# Tuning a nanobody against a polymerase beta nucleotidyltransferase domain-containing protein

The target, from Candidatus Uhrbacteria, possibly one domain of the full protein: MKRDVILDSIRRLIQSELPEAEESYLFGSWAKGSAVPTSDIDIAVAGQCLLDEKKISSLRRLLETIPTLRKIDLIDLGRVDAAFREEILKHAKPL

The starting binder, a 119-residue nanobody: QVKLQESGGGLVQPGGSLRLSCASSVPISSFYAMGWYRQAPGKQRELVAGIFSVGITIYADSVKGRFTISRDDAKNTVFLQMNSLTTEDTAVYYCNAARVEGGEVYHYWGQGTQVTVSS

Predicted starting complex, target first:
Amino acid sequence: MKRDVILDSIRRLIQSELPEAEESYLFGSWAKGSAVPTSDIDIAVAGQCLLDEKKISSLRRLLETIPTLRKIDLIDLGRVDAAFREEILKHAKPL
Amino acid sequence: QVKLQESGGGLVQPGGSLRLSCASSVPISSFYAMGWYRQAPGKQRELVAGIFSVGITIYADSVKGRFTISRDDAKNTVFLQMNSLTTEDTAVYYCNAARVEGGEVYHYWGQGTQVTVSS
Repeated sequence: MKRDVILDSIRRLIQSELPEAEESYLFGSWAKGSAVPTSDIDIAVAGQCLLDEKKISSLRRLLETIPTLRKIDLIDLGRVDAAFREEILKHAKPL
Repeated sequence: QVKLQESGGGLVQPGGSLRLSCASSVPISSFYAMGWYRQAPGKQRELVAGIFSVGITIYADSVKGRFTISRDDAKNTVFLQMNSLTTEDTAVYYCNAARVEGGEVYHYWGQGTQVTVSS
């Protein structure tokens, strides 16, 4: 499965299952252009308020249904401080 | 109550290595994320490296390839392996952890450990 199809599937699941996530980003090696084909896909989300942990957990399980061998990681930017968030976003790409 | 204690700082020559430890009084599995920050005199505190409970690591550009963050849940400890040190790495290094309790995010800080890189 091509990267663009995987990323589109991730975007659609976030929109349907976590609409409170007003921002979503690809970060890590895929966003920096240093990924190999088997690299994990790192996704960050943020809302106006802290996102519901149960919804995040459910979304993580749904992301596992995307037909790829790559691990898809999901984190909430609302749970780290500003300096940590700034570093994540430095090379991030809007999803 | 959550307590974080850093150790492993000291004086080292340029090109040398140090390993910092951050011991937690509670299981580190209870934290959403932990990180190492540093502050040099006259500068703002900056993130050096971070690790999420799900295993994702991040690094500041200035330390990537030289520093490695890792965790040992059995020891309730997070480590920072610092290689190829330069004088620009001289700072107080702080451990931080983030935990969600009752819908609020709480941050916990250690007291810091001094790292001095000098010939």

Residues are numbered sequentially along each chain, not by an antibody scheme. All structures and binding outcomes here are computed predictions, not measurements.

## The site

The site combines a hydrophobic patch (target Phe27, Ile75, Val80, Phe84 and Ile88) with charged residues such as target Asp73, Arg79, Asp81 and Glu87. The binder's CDR2 loop covers the patch with Phe52, Ile56 and Ile58. Tyr32 of CDR1 and Val100, Val105 and His107 of CDR3 gather around the target stretch from Arg79 to Asp81.

Each step makes two swaps in the incumbent, the best design so far, and is judged against it.

## Step 1: G102R + G103E

Applied to the incumbent, G102R + G103E is predicted to be roughly binding-neutral. Binder position 102 finds no lasting partner as glycine or arginine, and position 103 only grazes target Leu50 either way. The new charges seem to go unused, and the starting design stays.

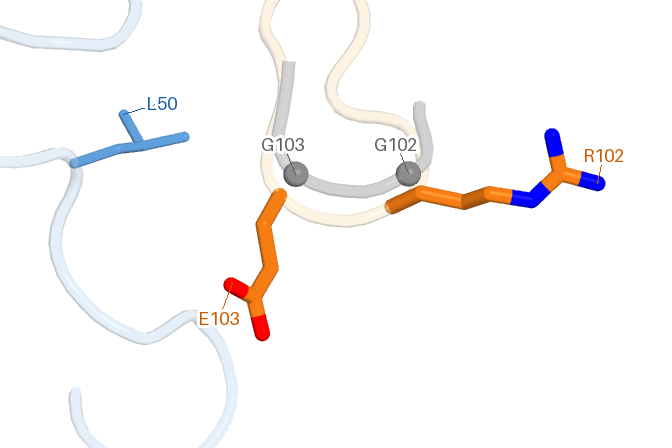
G102R and G103E with target Leu50, showing old side chains in gray, new ones in orange and target residues in blue. Dashes in these pictures mark polar contacts in a single prediction; some don't hold up in repeat predictions, and the text doesn't count them.

## Step 2: G50R + V54D

Here's what G50R + V54D does to this binder: it sharply lowers predicted affinity. Binder Gly50 originally skims target Phe84, while Val54 skims target Arg60, Lys71 and Ile75. The variant has no reliable placement and is dropped. Charges beside a hydrophobic patch may cost too much to shield from water.

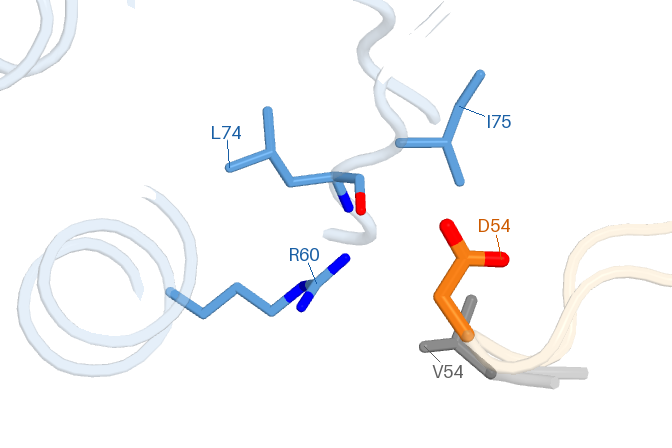
V54D, overlaid on the incumbent's pose, with target Arg60, Leu74 and Ile75.

## Step 3: G50F + Y59R

In this binder, G50F + Y59R greatly reduces modelled binding. Binder Gly50 and Tyr59 lightly touch target Phe84 and Glu87, respectively, and no convincing complex forms after the swaps. Phenylalanine matches the patch chemically, so the trouble may be space. The incumbent stays.

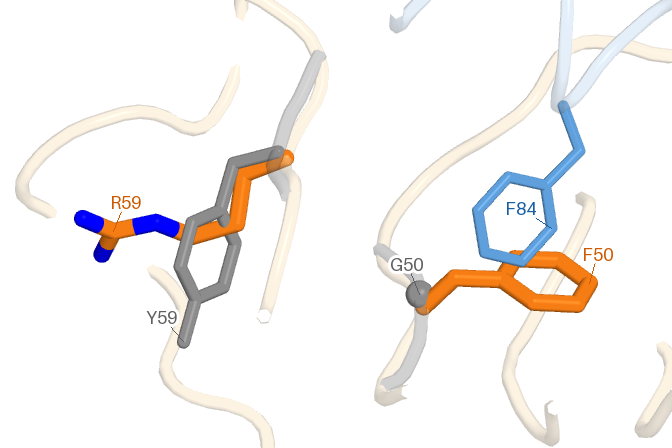
G50F and Y59R, overlaid on the incumbent's pose, with target Phe84.

## Step 4: Y32W + I56F

If you make Y32W + I56F, predicted binding goes down. Binder Tyr32 rests against target Ile75, Arg79 and Val80 and hydrogen-bonds to the target's Asp76 backbone; tryptophan keeps only Arg79. Binder Phe56 retains target Phe27 but trades Asp73 for Asp42.

Binder Ala33, Tyr37 and Phe52 also lose contacts, suggesting that the larger rings unsettle the wider interface. Neither swap is kept.

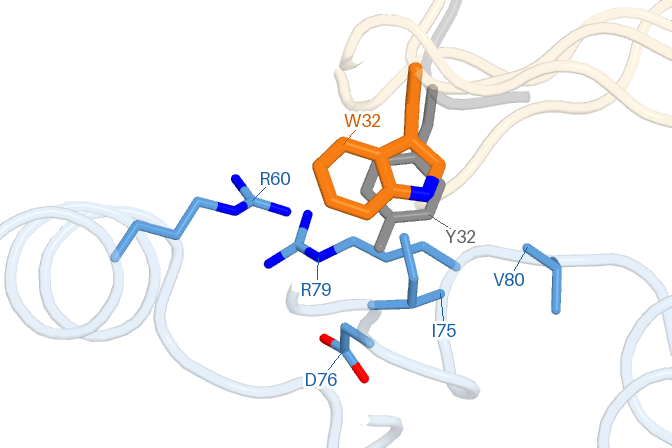
Y32W with target Ile75, Asp76, Arg79 and Val80.

## Step 5: V100S + G102R

Here V100S + G102R raises predicted binding. Binder Val100 leans on target Arg79, whereas serine hydrogen-bonds to it, plausibly a better match for a charged partner. Binder position 102 still has no stable contact. That points toward the serine, although neither swap is tested alone. Both enter the incumbent.

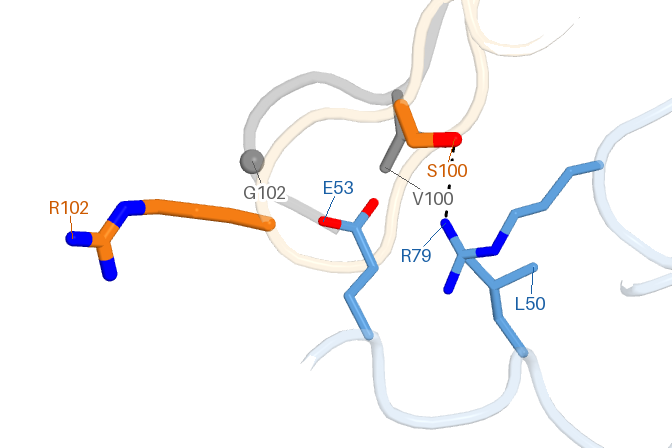
V100S and G102R with target Leu50, Glu53 and Arg79.

## Step 6: G50D + I51P

The G50D + I51P variant is expected to be less able to bind the target. Binder Gly50 and Ile51 both brush target Phe84. The variant docks differently, with Asp50 forming a salt bridge to target Arg12 and Pro51 making no lasting contact. Proline may distort the binder's backbone, and a new salt bridge need not mean a better complex. The pair is discarded.

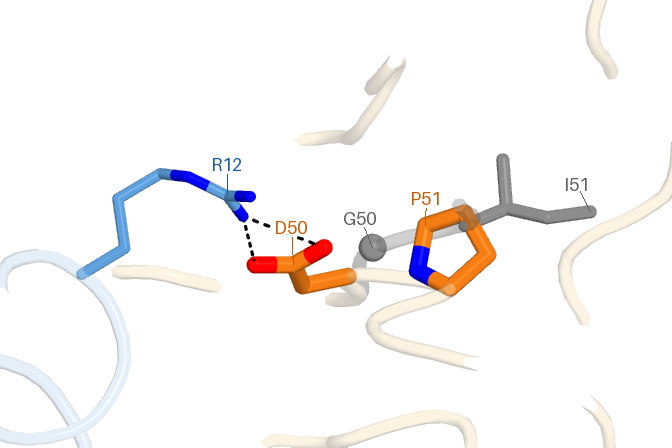
G50D and I51P with target Arg12, the earlier binder overlaid on the new pose.

## Step 7: I58S + H107K

Applied to the incumbent, I58S + H107K is predicted to strongly disfavor binding. Binder Ile58 nestles among target Phe27, Phe84, Glu87 and Ile88, while His107 lies against target Val80 and Asp81. The variant cannot be placed reliably and is dropped. Serine is probably too small and polar to replace isoleucine, and flexible lysine may not fit as a ring does.

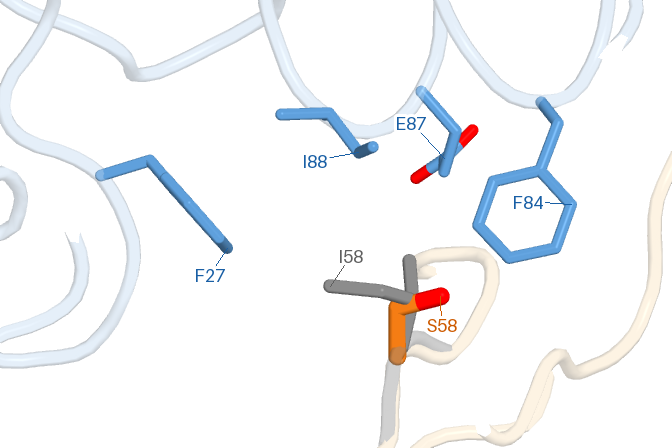
I58S, overlaid on the incumbent's pose, with target Phe27, Phe84, Glu87 and Ile88.

## Step 8: Y32K + V105W

Here's what Y32K + V105W does: it lowers computed affinity steeply, so the incumbent stays. Binder Tyr32 and Val105 both press on target Arg79, with Val105 also meeting target Leu50. The variant's binding mode is uncertain, but lysine could repel that arginine and tryptophan could crowd it.

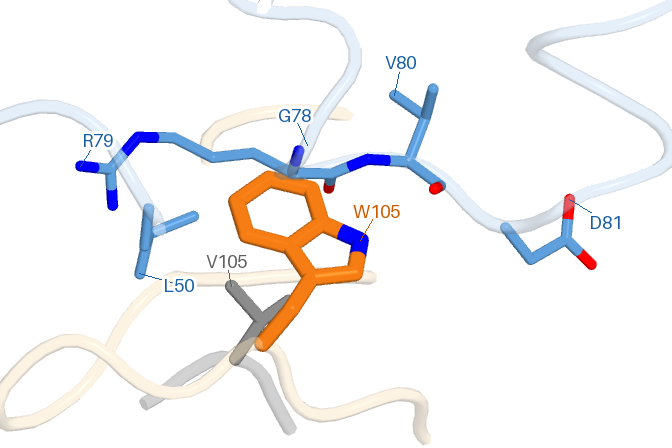
V105W, overlaid on the incumbent's pose, with target Leu50 and Gly78 through Asp81.

## Step 9: F52W + S100Y

In this binder, F52W + S100Y severely reduces predicted binding. Binder Phe52 fits against target Ile75, Val80, Phe84 and Ile88, and Ser100 hydrogen-bonds to target Arg79. With both enlarged, no dependable pose emerges, perhaps because the added bulk holds the surfaces apart. Neither swap is kept.

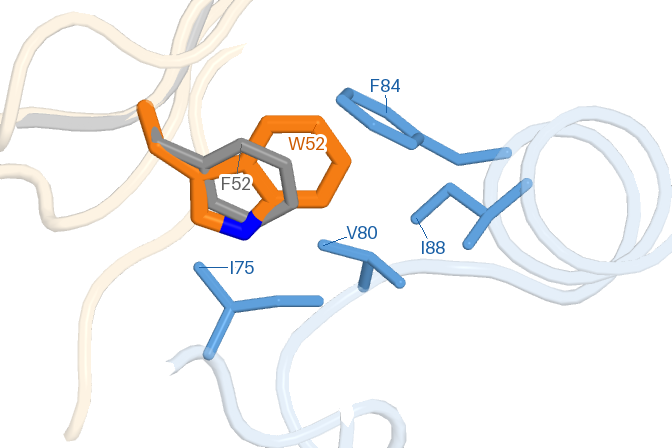
F52W, overlaid on the incumbent's pose, with target Ile75, Val80, Phe84 and Ile88.

## Step 10: Y32R + F52L

If you make Y32R + F52L, modelled binding goes far down. The binder loses two aromatic rings that meet target Val80, and its placement becomes unreliable. Arginine may repel target Arg79, while leucine may cover less of the patch than phenylalanine. The incumbent stands.

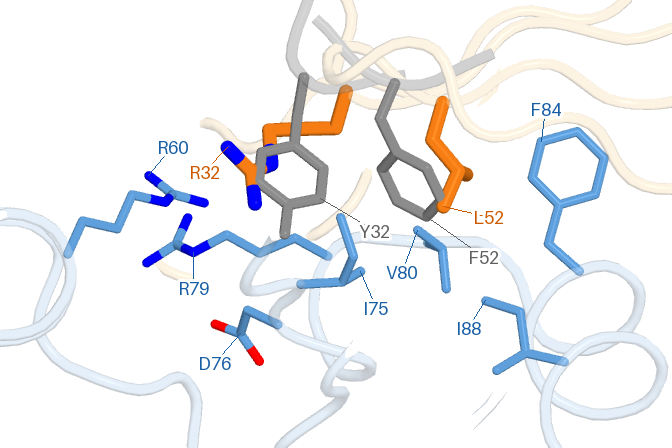
Y32R and F52L with target Ile75, Asp76, Arg79, Val80, Phe84 and Ile88.

## Step 11: V54L + S100D

Here V54L + S100D keeps predicted binding about steady. The incumbent's Val54 makes a backbone hydrogen bond to target Lys71, whereas leucine only skims that area. Binder Asp100 turns serine's hydrogen bond into a salt bridge with target Arg79, but approaches the like-charged target Glu53. Gains and costs may cancel, and the pair is not adopted.

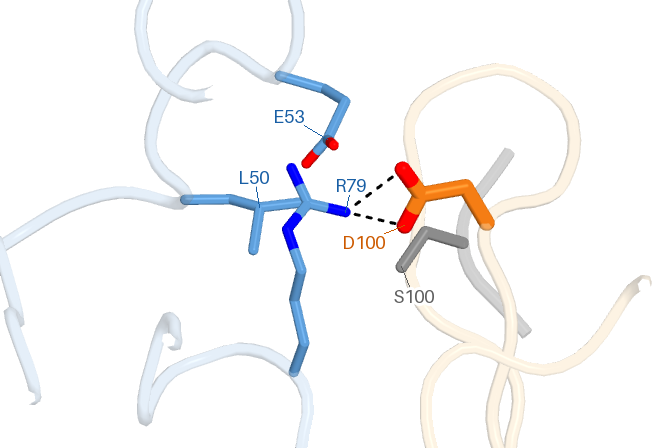
S100D with target Leu50, Glu53 and Arg79.

## Step 12: I58H + H107Y

The I58H + H107Y variant is expected to be far less able to bind. It yields no trustworthy pose and is set aside. Histidine would bring polar atoms to where binder Ile58 meets target Phe27, Phe84 and Ile88, echoing serine in step 7. Tyrosine may also be too long for binder His107's place beside target Val80 and Asp81.

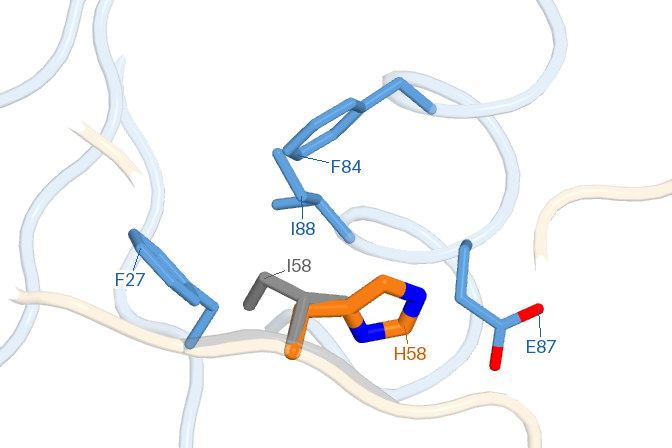
I58H, overlaid on the incumbent's pose, with target Phe27, Phe84, Glu87 and Ile88.

## Step 13: F52H + V54I

Applied to the incumbent, F52H + V54I heavily disfavors predicted binding. No clear pose remains, and the pair is dropped. Isoleucine could in principle preserve binder Val54's backbone bond to target Lys71. Suspicion therefore falls more on histidine, which keeps a ring at binder position 52 but offers a polar one to hydrophobic partners.

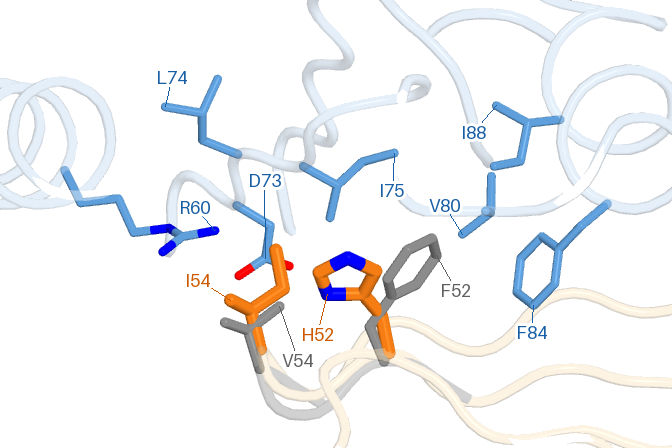
F52H and V54I, overlaid on the incumbent's pose, with target Arg60, Ile75, Val80, Phe84 and Ile88.

## Step 14: G50L + F52I

Here's what G50L + F52I does: it greatly lowers expected affinity, leaving the incumbent in place. Binder Gly50 and Phe52 both border target Phe84, and the variant finds no convincing fit. Both replacements are hydrophobic, so shape probably matters: leucine fills space that glycine leaves open, and branched isoleucine cannot mimic a flat ring.

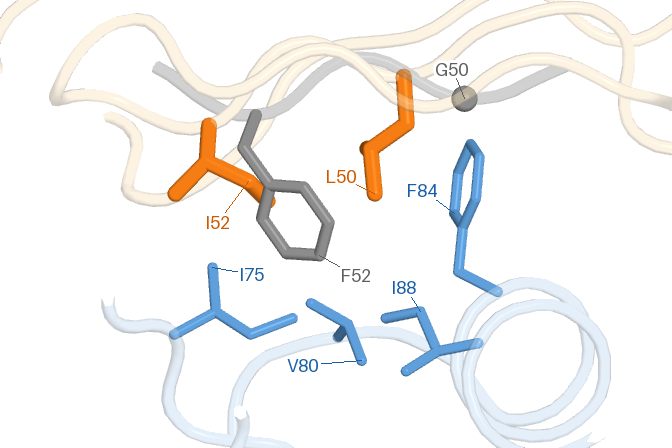
G50L and F52I with target Ile75, Val80, Phe84 and Ile88.

## Step 15: F31L + I51F

In this binder, F31L + I51F boosts predicted binding. Before and after, binder position 31 has no stable partner and position 51 merely grazes target Phe84. Elsewhere, binder Trp109 settles against target Asp81, while binder Tyr37 loses its hydrogen bond to that residue. These contacts do not clearly explain the gain. Both swaps are carried forward.

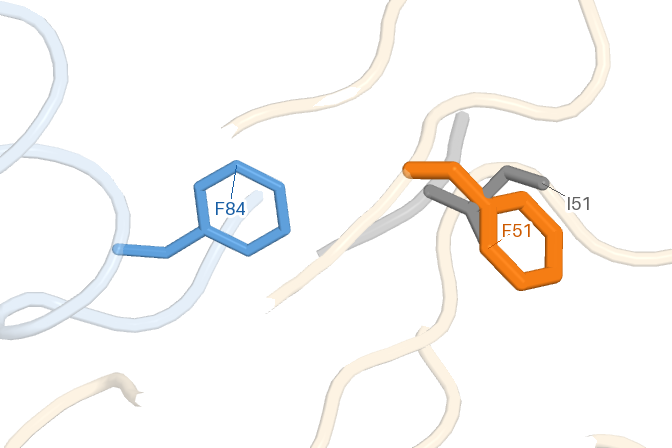
I51F with target Phe84.

## Step 16: A33W + H107V

If you make A33W + H107V, computed binding goes down sharply. Binder Ala33 just reaches target Val80 and Phe84, so tryptophan may lack room. Valine may also fail to reproduce binder His107's fit against target Val80 and Asp81. The variant has no reliable pose and is discarded.

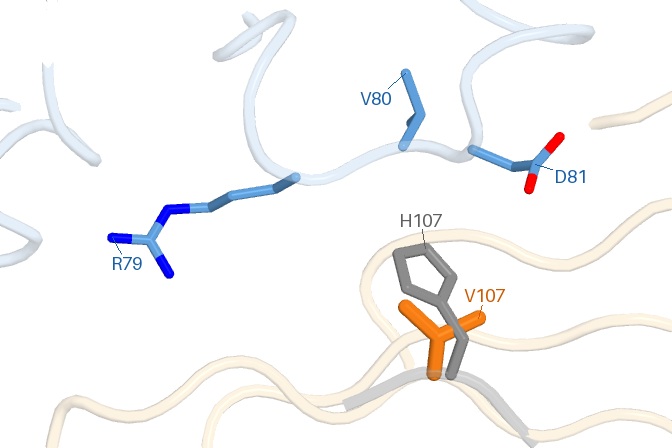
H107V, overlaid on the incumbent's pose, with target Arg79, Val80 and Asp81.

## Step 17: Y32M + I56T

Here Y32M + I56T lowers predicted binding by a wide margin. Binder Met32 keeps target Arg79 but loses tyrosine's contact with target Val80 and its bond to the Asp76 backbone. Binder Thr56 keeps target Phe27 and hydrogen-bonds to Asp73, but gives up isoleucine's contact with Ile75. The new bond apparently cannot repay these losses, and the incumbent stays.

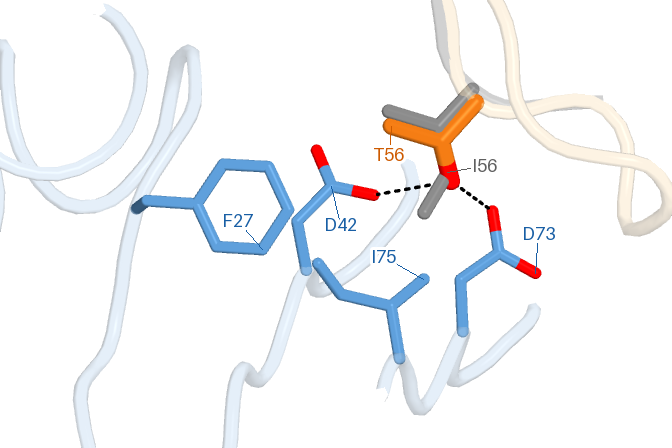
I56T with target Phe27, Asp42, Asp73 and Ile75.

## Step 18: V54Q + I56H

The V54Q + I56H variant is expected to be about as able to bind as the incumbent. Binder Gln54 keeps the backbone bond to target Lys71 and adds a hydrogen bond to the target's Leu74 backbone. Binder His56 leaves target Phe27, Asp73 and Ile75 to touch and hydrogen-bond with Asp42. Polar gains seem to offset lost packing, and neither swap is adopted.

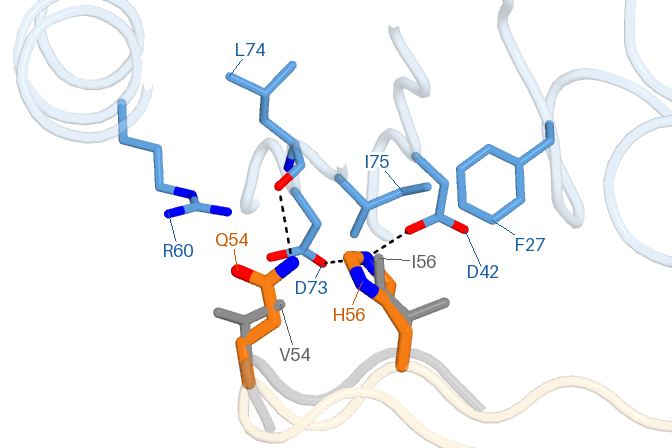
V54Q and I56H with target Phe27, Asp42, Asp73, Leu74 and Ile75.

## Step 19: Y59S + G103E

Applied to the incumbent, Y59S + G103E is predicted to favor binding. Binder position 59 still only brushes target Glu87, and Glu103 grazes target Arg79 as well as Leu50. The new bonds arise next door: binder Glu101 makes a backbone hydrogen bond to target Arg79, and binder Arg102 lies against target Asp52 in a salt bridge.

G103E accompanies no gain in step 1, so Y59S or the other accumulated swaps may help CDR3 settle differently. Both swaps are kept.

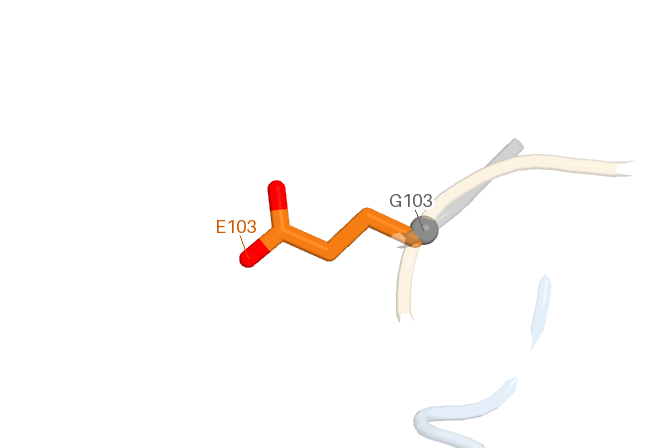
A close-up of G103E.

## The resulting design: F31L + I51F + Y59S + V100S + G102R + G103E

The overall best design has a confidently modelled interface and is predicted to bind far better than the start.

Its sequence: QVKLQESGGGLVQPGGSLRLSCASSVPISSLYAMGWYRQAPGKQRELVAGFFSVGITISADSVKGRFTISRDDAKNTVFLQMNSLTTEDTAVYYCNAARSEREEVYHYWGQGTQVTVSS

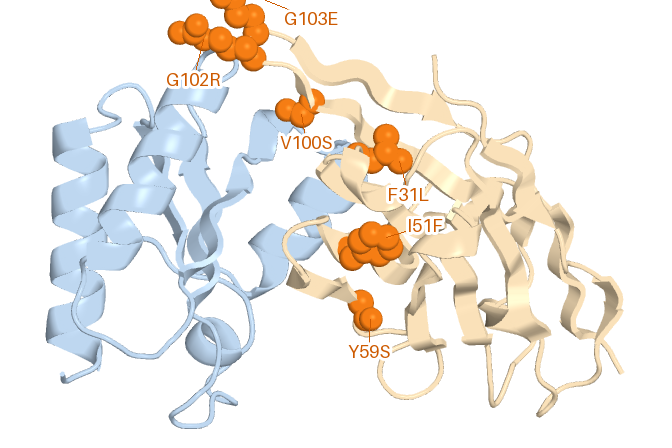
The whole complex, with the target pale blue, the binder pale orange and side chains that differ from the start as orange spheres.

## What this target wants

The predictions favor a closely fitted hydrophobic center: binder Phe52's flat ring against target Ile75, Val80, Phe84 and Ile88, and nonpolar Ile58 against target Phe27, Phe84 and Ile88. They also favor keeping binder Tyr32, which combines packing with a hydrogen bond to the target's Asp76 backbone, and His107 beside target Val80 and Asp81. Because the swaps come in pairs, these individual preferences are inferences.

At the edge, the models favor a polar CDR3 around target Arg79, with a small hydrogen-bonding residue at binder position 100, Arg102 reaching target Asp52, and compact Val105 supplying packing. Binder position 54 appears fairly tolerant. Position 56 suits isoleucine, although histidine is comparable when paired with Gln54.

The predictions argue against adding a side chain at binder Gly50, reshaping Phe52, making position 58 polar, or replacing Tyr32 or His107. The favored designs preserve that center and vary the positions around it.